A binder to this site on a bacterial BolA family transcriptional regulator had two kinds of chemistry to satisfy. An exposed strand edge offered backbone groups in need of hydrogen-bond partners, while the helical surface beside it mixed greasy leucine and alanine side chains with polar amides that are costly to bury unpaired.

The target sequence: MNPAEIVSMIQNEIPDAEVHPEGEGCNFKITVLSSEFAGKTMLQQHQRVNKILAPSLASGALHAVTLVTRTPA

The starting nanobody: EVKLVESGGGLVQPGGSLRLSCAASGFTFSKYWMAWYRQTPGKQRDLVADIDTAGNTNYGDSVKGRFTISRDNTKNTVYLQMNSLKPEDTAVYYCTASGELGDELTMFSSSWGQGTQVTVSS

Here is the predicted structure of the unmutated complex.
Amino acid sequence: MNPAEIVSMIQNEIPDAEVHPEGEGCNFKITVLSSEFAGKTMLQQHQRVNKILAPSLASGALHAVTLVTRTPA
Amino acid sequence: EVKLVESGGGLVQPGGSLRLSCAASGFTFSKYWMAWYRQTPGKQRDLVADIDTAGNTNYGDSVKGRFTISRDNTKNTVYLQMNSLKPEDTAVYYCTASGELGDELTMFSSSWGQGTQVTVSS
Repeated sequence: MNPAEIVSMIQNEIPDAEVHPEGEGCNFKITVLSSEFAGKTMLQQHQRVNKILAPSLASGALHAVTLVTRTPA
Repeated sequence: EVKLVESGGGLVQPGGSLRLSCAASGFTFSKYWMAWYRQTPGKQRDLVADIDTAGNTNYGDSVKGRFTISRDNTKNTVYLQMNSLKPEDTAVYYCTASGELGDELTMFSSSWGQGTQVTVSS
């Protein structure tokens, strides 16, 4: 899976997201910033993005992902 | 090495039951969310059920009341009990694992990506 596909997949569900994928192949560290995370626990933020990425993990398009979620400064 | 291995699928009549298993190794199972997804041909993968580290569960609308996700931390296994099966439940079923370390979430898929086939036919 390429970085542009990761960005598009997340932005389709979170249109204002700033997405920074680092890695190659099926192994990535992904940082997602969105104002929608304001007022949410870290668990809620992670679960939101996990649900977006998990189908790709289940298919094997992504194998190992480290996710960081933040609100914009 | 992280391993997730799905099993327990098969051919079943409508109204029947199956129990799927996802055996896990290579990580601290009790610290990870476990989830089941399913894939029908030509469709996107759908969330079937998930279970967090405290045992809280969530289900897709089409399976609520019929499917039950559970986990056994002594066996490093997550289960999906599927009751009152319908032809629309026919799919390949996959498991995933997600875990938090500090402010990061780590997510894994099965290394084989094959899933387990469930077929419900009259």

Residues are numbered sequentially along each chain, not by an antibody scheme. Every structure and outcome here was computed, and nothing was measured in the lab.

In the starting model, CDR3 ran along the target's edge, with binder Leu105, Met107 and Ser109 pairing backbone to backbone with target Leu67, Val65 and His63. Binder Asp103 and Glu104 formed salt bridges with target Arg70 and Lys29, while CDR1 and the framework leaned against the helical surface.

The first variant changed Trp33 to Ser in CDR1 and Ser98 to Leu in CDR3, and it was a poorer predicted binder than the starting design. Trp33 had covered target Leu43 and Gln47, and Ser98 had hydrogen-bonded to target Asn50. The variant could not be placed reliably, so either the missing ring or the exchange of a hydroxyl for a bulky hydrocarbon might have been responsible.

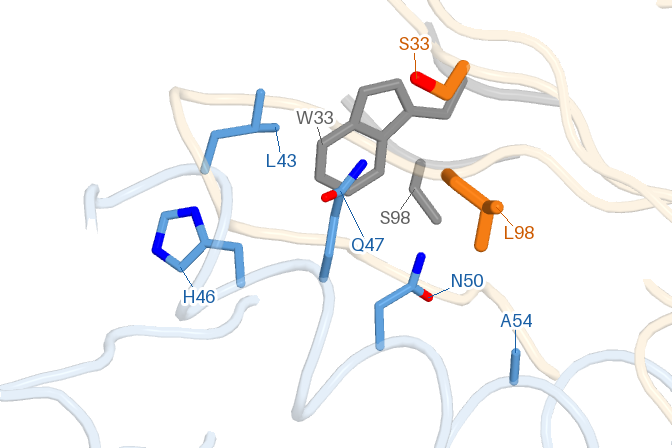
Trp33 to Ser and Ser98 to Leu, laid onto the earlier pose, with old side chains gray, new ones orange, and target residues including Leu43, Gln47 and Asn50 blue. Here and below, any dashes link polar atoms that lie close in one sampled model; the description keeps to bonds found in a majority of the models.

With Ser109 to Leu, in CDR3, predicted affinity fell. The serine had rested against target Leu57 and hydrogen-bonded to His63 and the backbone of Leu57 and Leu62. No dependable pose emerged, but leucine has no hydroxyl and was probably too large for this polar niche.

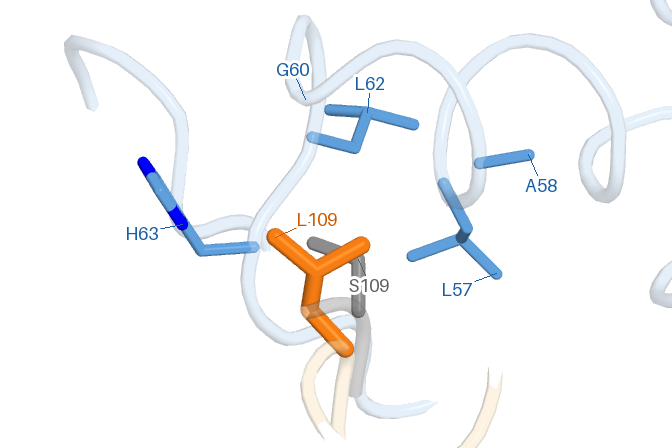
Ser109 to Leu beside target Leu57, Leu62 and His63.

Pairing Trp33 to Tyr with Ser98 to Gly was computed to be unfavorable. The edits shrank the ring that had lain on target Leu43 and Gln47 and removed the hydroxyl that had reached Asn50. The new arrangement was uncertain, and their effects could not be separated.

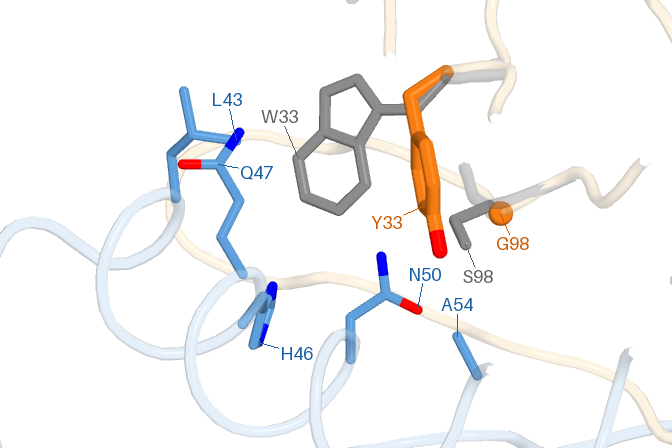
Trp33 to Tyr and Ser98 to Gly, laid onto the earlier pose, near target Leu43, Gln47 and Asn50.

Phe108 to Lys, in CDR3, was predicted to destabilize the complex. The phenyl ring had covered target Ala64, whose methyl group suits a flat nonpolar partner. A flexible, charged lysine presumably made a poor substitute, although its position could not be established.

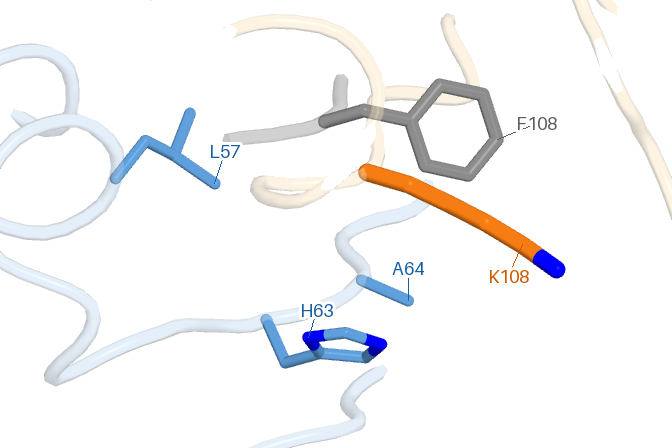
Phe108 to Lys beside target Leu57, His63 and Ala64.

Changing Ser109 to Tyr gave a poorer predicted binder, leaving the starting design as the running best. Tyrosine kept a hydroxyl, but probably held it too far out to reach the backbone of target Leu57 and Leu62 as serine had. As with leucine, there was no trustworthy pose, and both results suggested a lack of room.

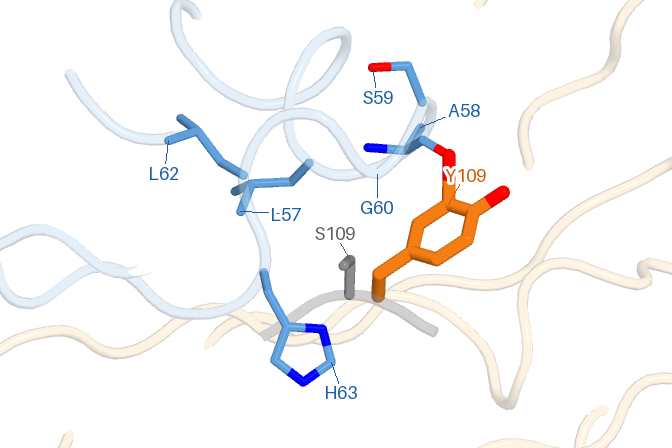
Ser109 to Tyr near target Leu57, Gly60, Leu62 and His63.

When Asn58 to Leu in CDR2 was combined with Phe108 to Trp, predicted affinity rose. Asn58 had made no consistent contact, whereas leucine settled against target Leu43, Gln44 and Gln47. Trp108 stayed over target Ala64 with a broader ring. Elsewhere, binder Trp33 gained target Met42 and the framework added contacts with Pro55 and Ala58, though binder Met107 lost its packing against target Val65 and Leu67. Extra nonpolar burial at either edited position could explain the gain, and both edits entered the running best.

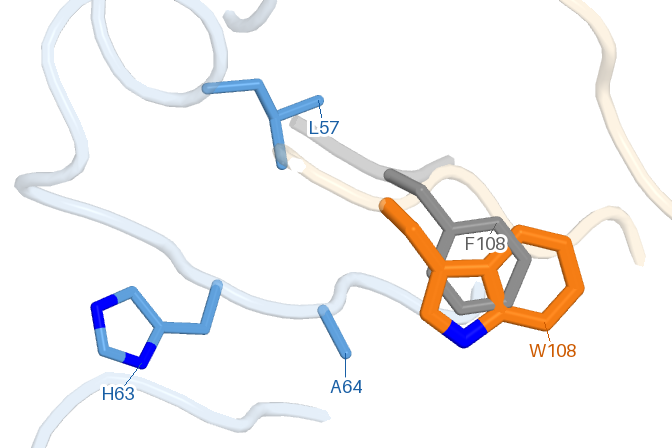
Phe108 to Trp beside target Leu57, His63 and Ala64.

Met107 to Phe, in CDR3, was computed to be unfavorable. Like methionine, the ring touched target Asn50 and Leu57, and the backbone bond to Val65 survived. Binder Trp112 even gained a contact with target Ala58. The contacts did not explain the loss, though a rigid ring may have fitted less comfortably than a flexible thioether.

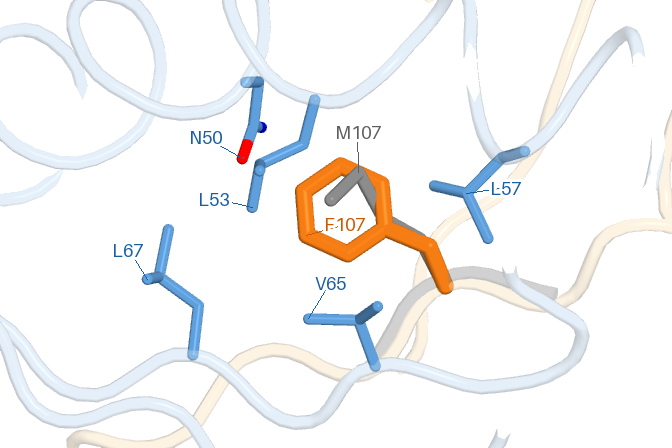
Met107 to Phe among target Asn50, Leu57, Val65 and Leu67.

Predicted affinity fell sharply with Trp108 to Gly. The indole had lain across target Ala64, and without it the binder found no convincing placement. Glycine removed that cover and may also have loosened the backbone between the pairing residues on either side.

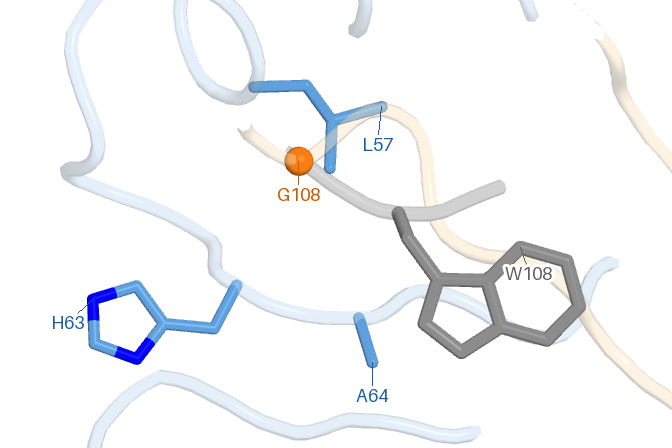
Trp108 to Gly, laid onto the earlier pose, near target Leu57, His63 and Ala64.

The CDR2 edit Asp50 to Arg was predicted to destabilize the complex severely. The aspartate had touched target Leu43 and hydrogen-bonded to Gln47. Arginine is longer, opposite in charge and a donor rather than an acceptor, and with the pose unresolved, any of these differences could have mattered.

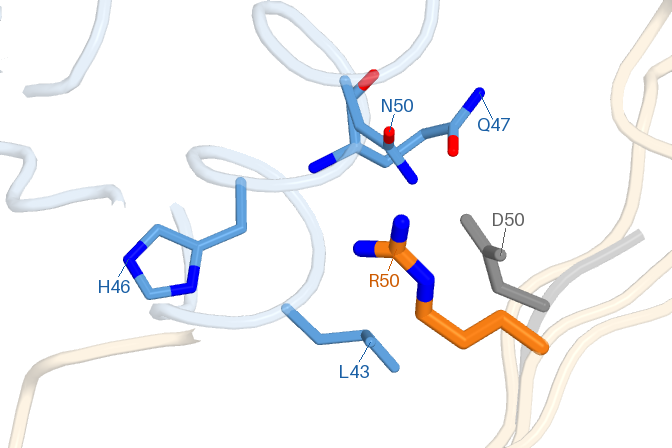
Asp50 to Arg near target Leu43, His46, Gln47 and Asn50.

Trp33 to Tyr together with Ser110 to Asp, in CDR3, produced a better predicted binder. Tryptophan had lain against target Met42, Leu43 and His46. Tyrosine kept Leu43 and added a hydrogen bond to Asn50, a sensible match for a partly polar patch. Binder Asp103 gained packing against target Met42 and Met107 recovered target Val65 and Leu67, while binder Asp50 drew away from Leu43. Position 110 had no lasting contact in either form, but an indirect contribution could not be excluded. Both edits were carried forward.

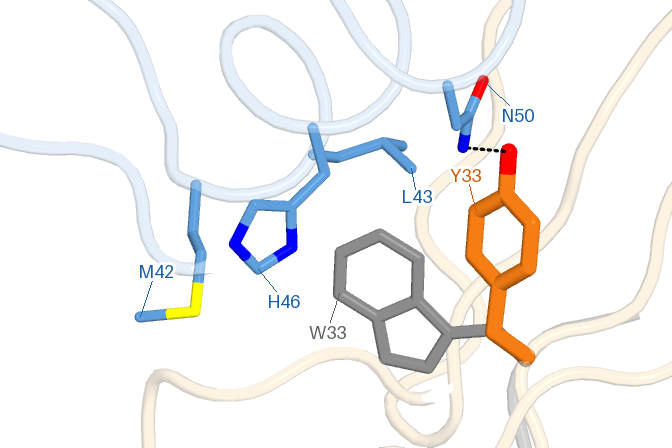
Trp33 to Tyr beside target Met42, Leu43, His46 and Asn50.

A variant carrying Leu58 to Val and Ser109 to Ala was computed to be strongly unfavorable. The shorter valine still met target Leu43 and Gln47 but no longer reached Gln44. Alanine preserved the packing and the backbone pairing with target His63, yet lost serine's other hydrogen bonds to that residue. Binder Trp112 also lost target Ala58. Reach at one position or the hydroxyl at the other, or both, apparently mattered a great deal.

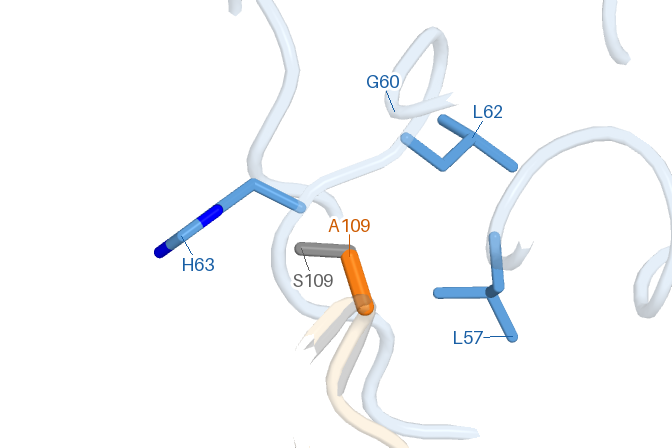
Ser109 to Ala near target Leu57, Gly60, Leu62 and His63.

Lys31 to Asn, in CDR1, made a much poorer predicted binder. Neither residue engaged the target steadily, and the only contact lost was a distant hydrogen bond from binder Ser109 to the backbone of target His63. An effect on loop shape or charge was possible, but the contacts did not account for so large a drop.

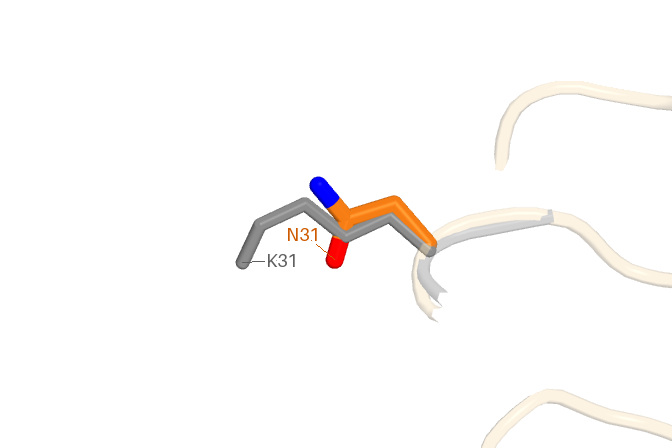
Lys31 to Asn, with no target residue close enough to be drawn.

With Asp103 to Gly and Met107 to Tyr, both in CDR3, predicted affinity fell steeply. Asp103 had formed the salt bridge to target Arg70 and touched Met42, while Met107 had nestled among target Asn50, Leu57, Val65 and Leu67. The variant had no reliable pose. Losing the charge pair and pushing a phenol into a largely nonpolar hollow were both plausible causes.

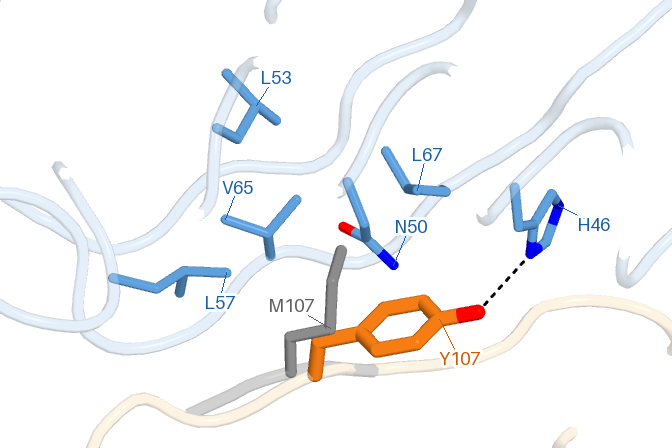
Met107 to Tyr among target Asn50, Leu57, Val65 and Leu67.

Trp108 to Ser was predicted to destabilize the complex greatly. Serine could hardly cover target Ala64 as the indole had, and the binder's placement became uncertain. Taken with lysine and glycine, this pointed to a need for a broad aromatic face at position 108.

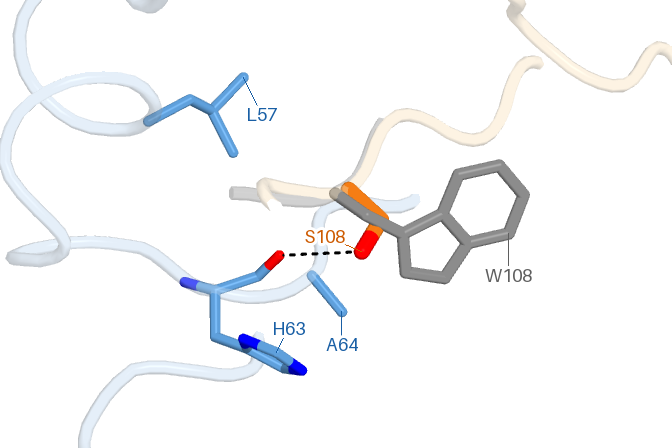
Trp108 to Ser beside target Leu57, His63 and Ala64.

Combining Asp50 to Thr with Met107 to Tyr gave a far poorer predicted binder. The edits removed the carboxylate that had hydrogen-bonded to target Gln47 and the flexible chain lying against Leu57, Val65 and Leu67, and no clear pose remained. Tyr107 had now appeared in two heavy losses, but never alone, so its share was unknown.

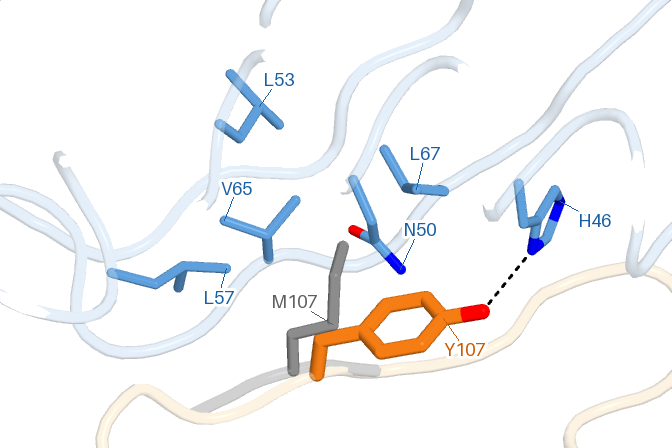
Met107 to Tyr near target His46, Asn50, Leu53 and Leu57.

Gly99 to Tyr, in CDR3, was computed to be favorable and joined the running best. Neither residue held a persistent contact with the target, and the other contacts were unchanged, so they offered no explanation. Replacing glycine may have restrained the loop in a useful shape.

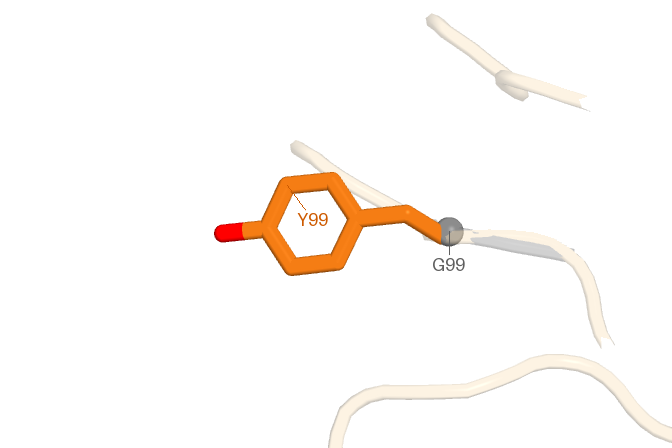
Gly99 to Tyr, with no target residue near enough to show.

On reverting Tyr33 to Trp and Leu58 to Asn, predicted affinity fell a long way. Tryptophan regained target Met42 and His46 but gave up the hydrogen bond to Asn50. Asparagine kept target Leu43 and Gln47, even hydrogen-bonding to the latter, but lost Gln44. Binder Asp103 also parted from target Met42. The result supported tyrosine and leucine as a pair, without showing which mattered more.

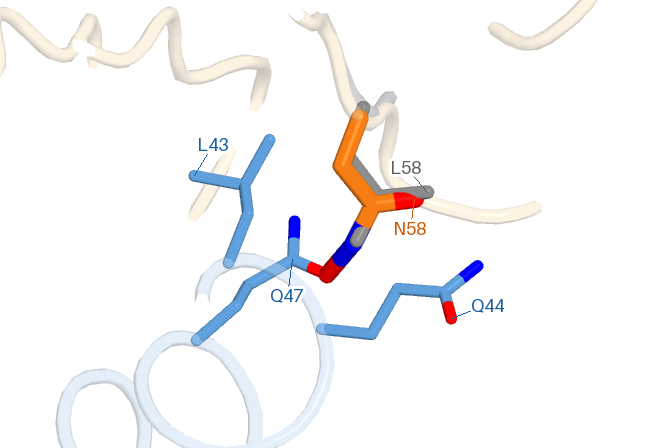
Leu58 to Asn beside target Leu43, Gln44 and Gln47.

Ser98 to Gly, on its own, was predicted to stabilize the complex and was kept. By this stage the serine no longer held its original hydrogen bond to target Asn50, and glycine made no regular contact either. Binder Asp52 gained target Leu43, while Met107 lost its packing against target Val65 and Leu67. The loop may have resettled once an idle hydroxyl was gone, though the contacts gave no clear cause.

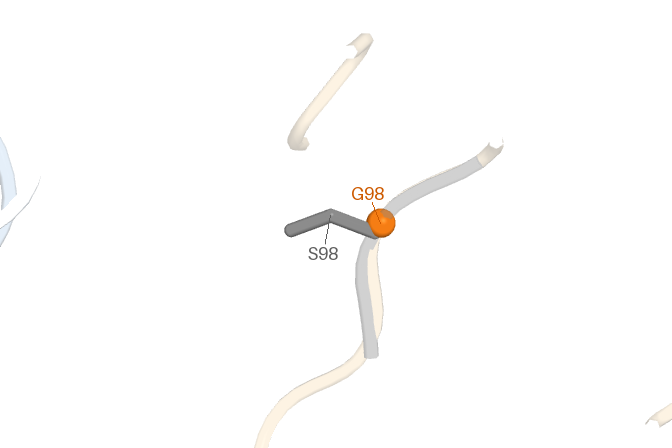
Ser98 to Gly, with no target residue within drawing range.

That variant was the overall best, and a far better predicted binder than the start. It carried Trp33 to Tyr, Asn58 to Leu, Ser98 to Gly, Gly99 to Tyr, Phe108 to Trp and Ser110 to Asp, and its interface was modelled with confidence.

Its sequence: EVKLVESGGGLVQPGGSLRLSCAASGFTFSKYYMAWYRQTPGKQRDLVADIDTAGNTLYGDSVKGRFTISRDNTKNTVYLQMNSLKPEDTAVYYCTAGYELGDELTMWSDSWGQGTQVTVSS

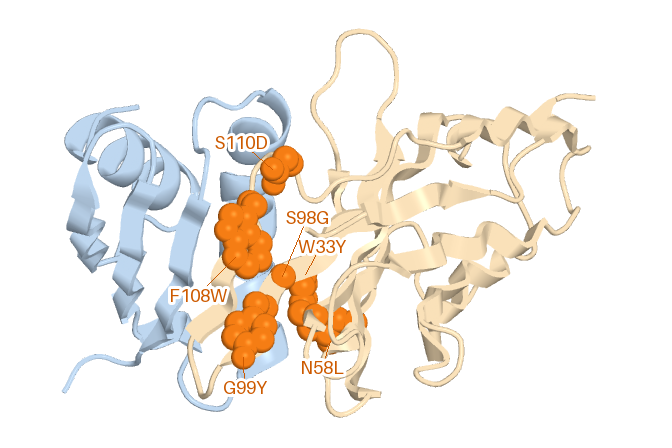
The whole final complex, with the target pale blue, the binder pale orange and the side chains that differ from the start as orange spheres.

Along the strand edge, the predictions favored a CDR3 whose backbone paired with target Leu67, Val65 and His63 through binder positions 105, 107 and 109. They preferred flexible methionine to a ring at 107, a large aromatic at 108 over target Ala64, and a small, hydrogen-bonding serine at 109. Binder Asp103 and Glu104 remained opposite target Arg70 and Lys29, although neither salt bridge was tested alone.

On the helical surface, they favored enclosing target Leu43 and Gln47 with binder Tyr33, Leu58 and a short hydrogen-bond acceptor, Asp50. Away from direct contact, they preferred binder Lys31, Gly98 and Tyr99. Some of these preferences depended on context, since Tyr33 and Gly98 were unfavorable together in the starting design yet both belonged to the best one. What the predictions argued against was bulk at 109, a small or charged residue at 108, an aromatic at 107 and arginine at 50.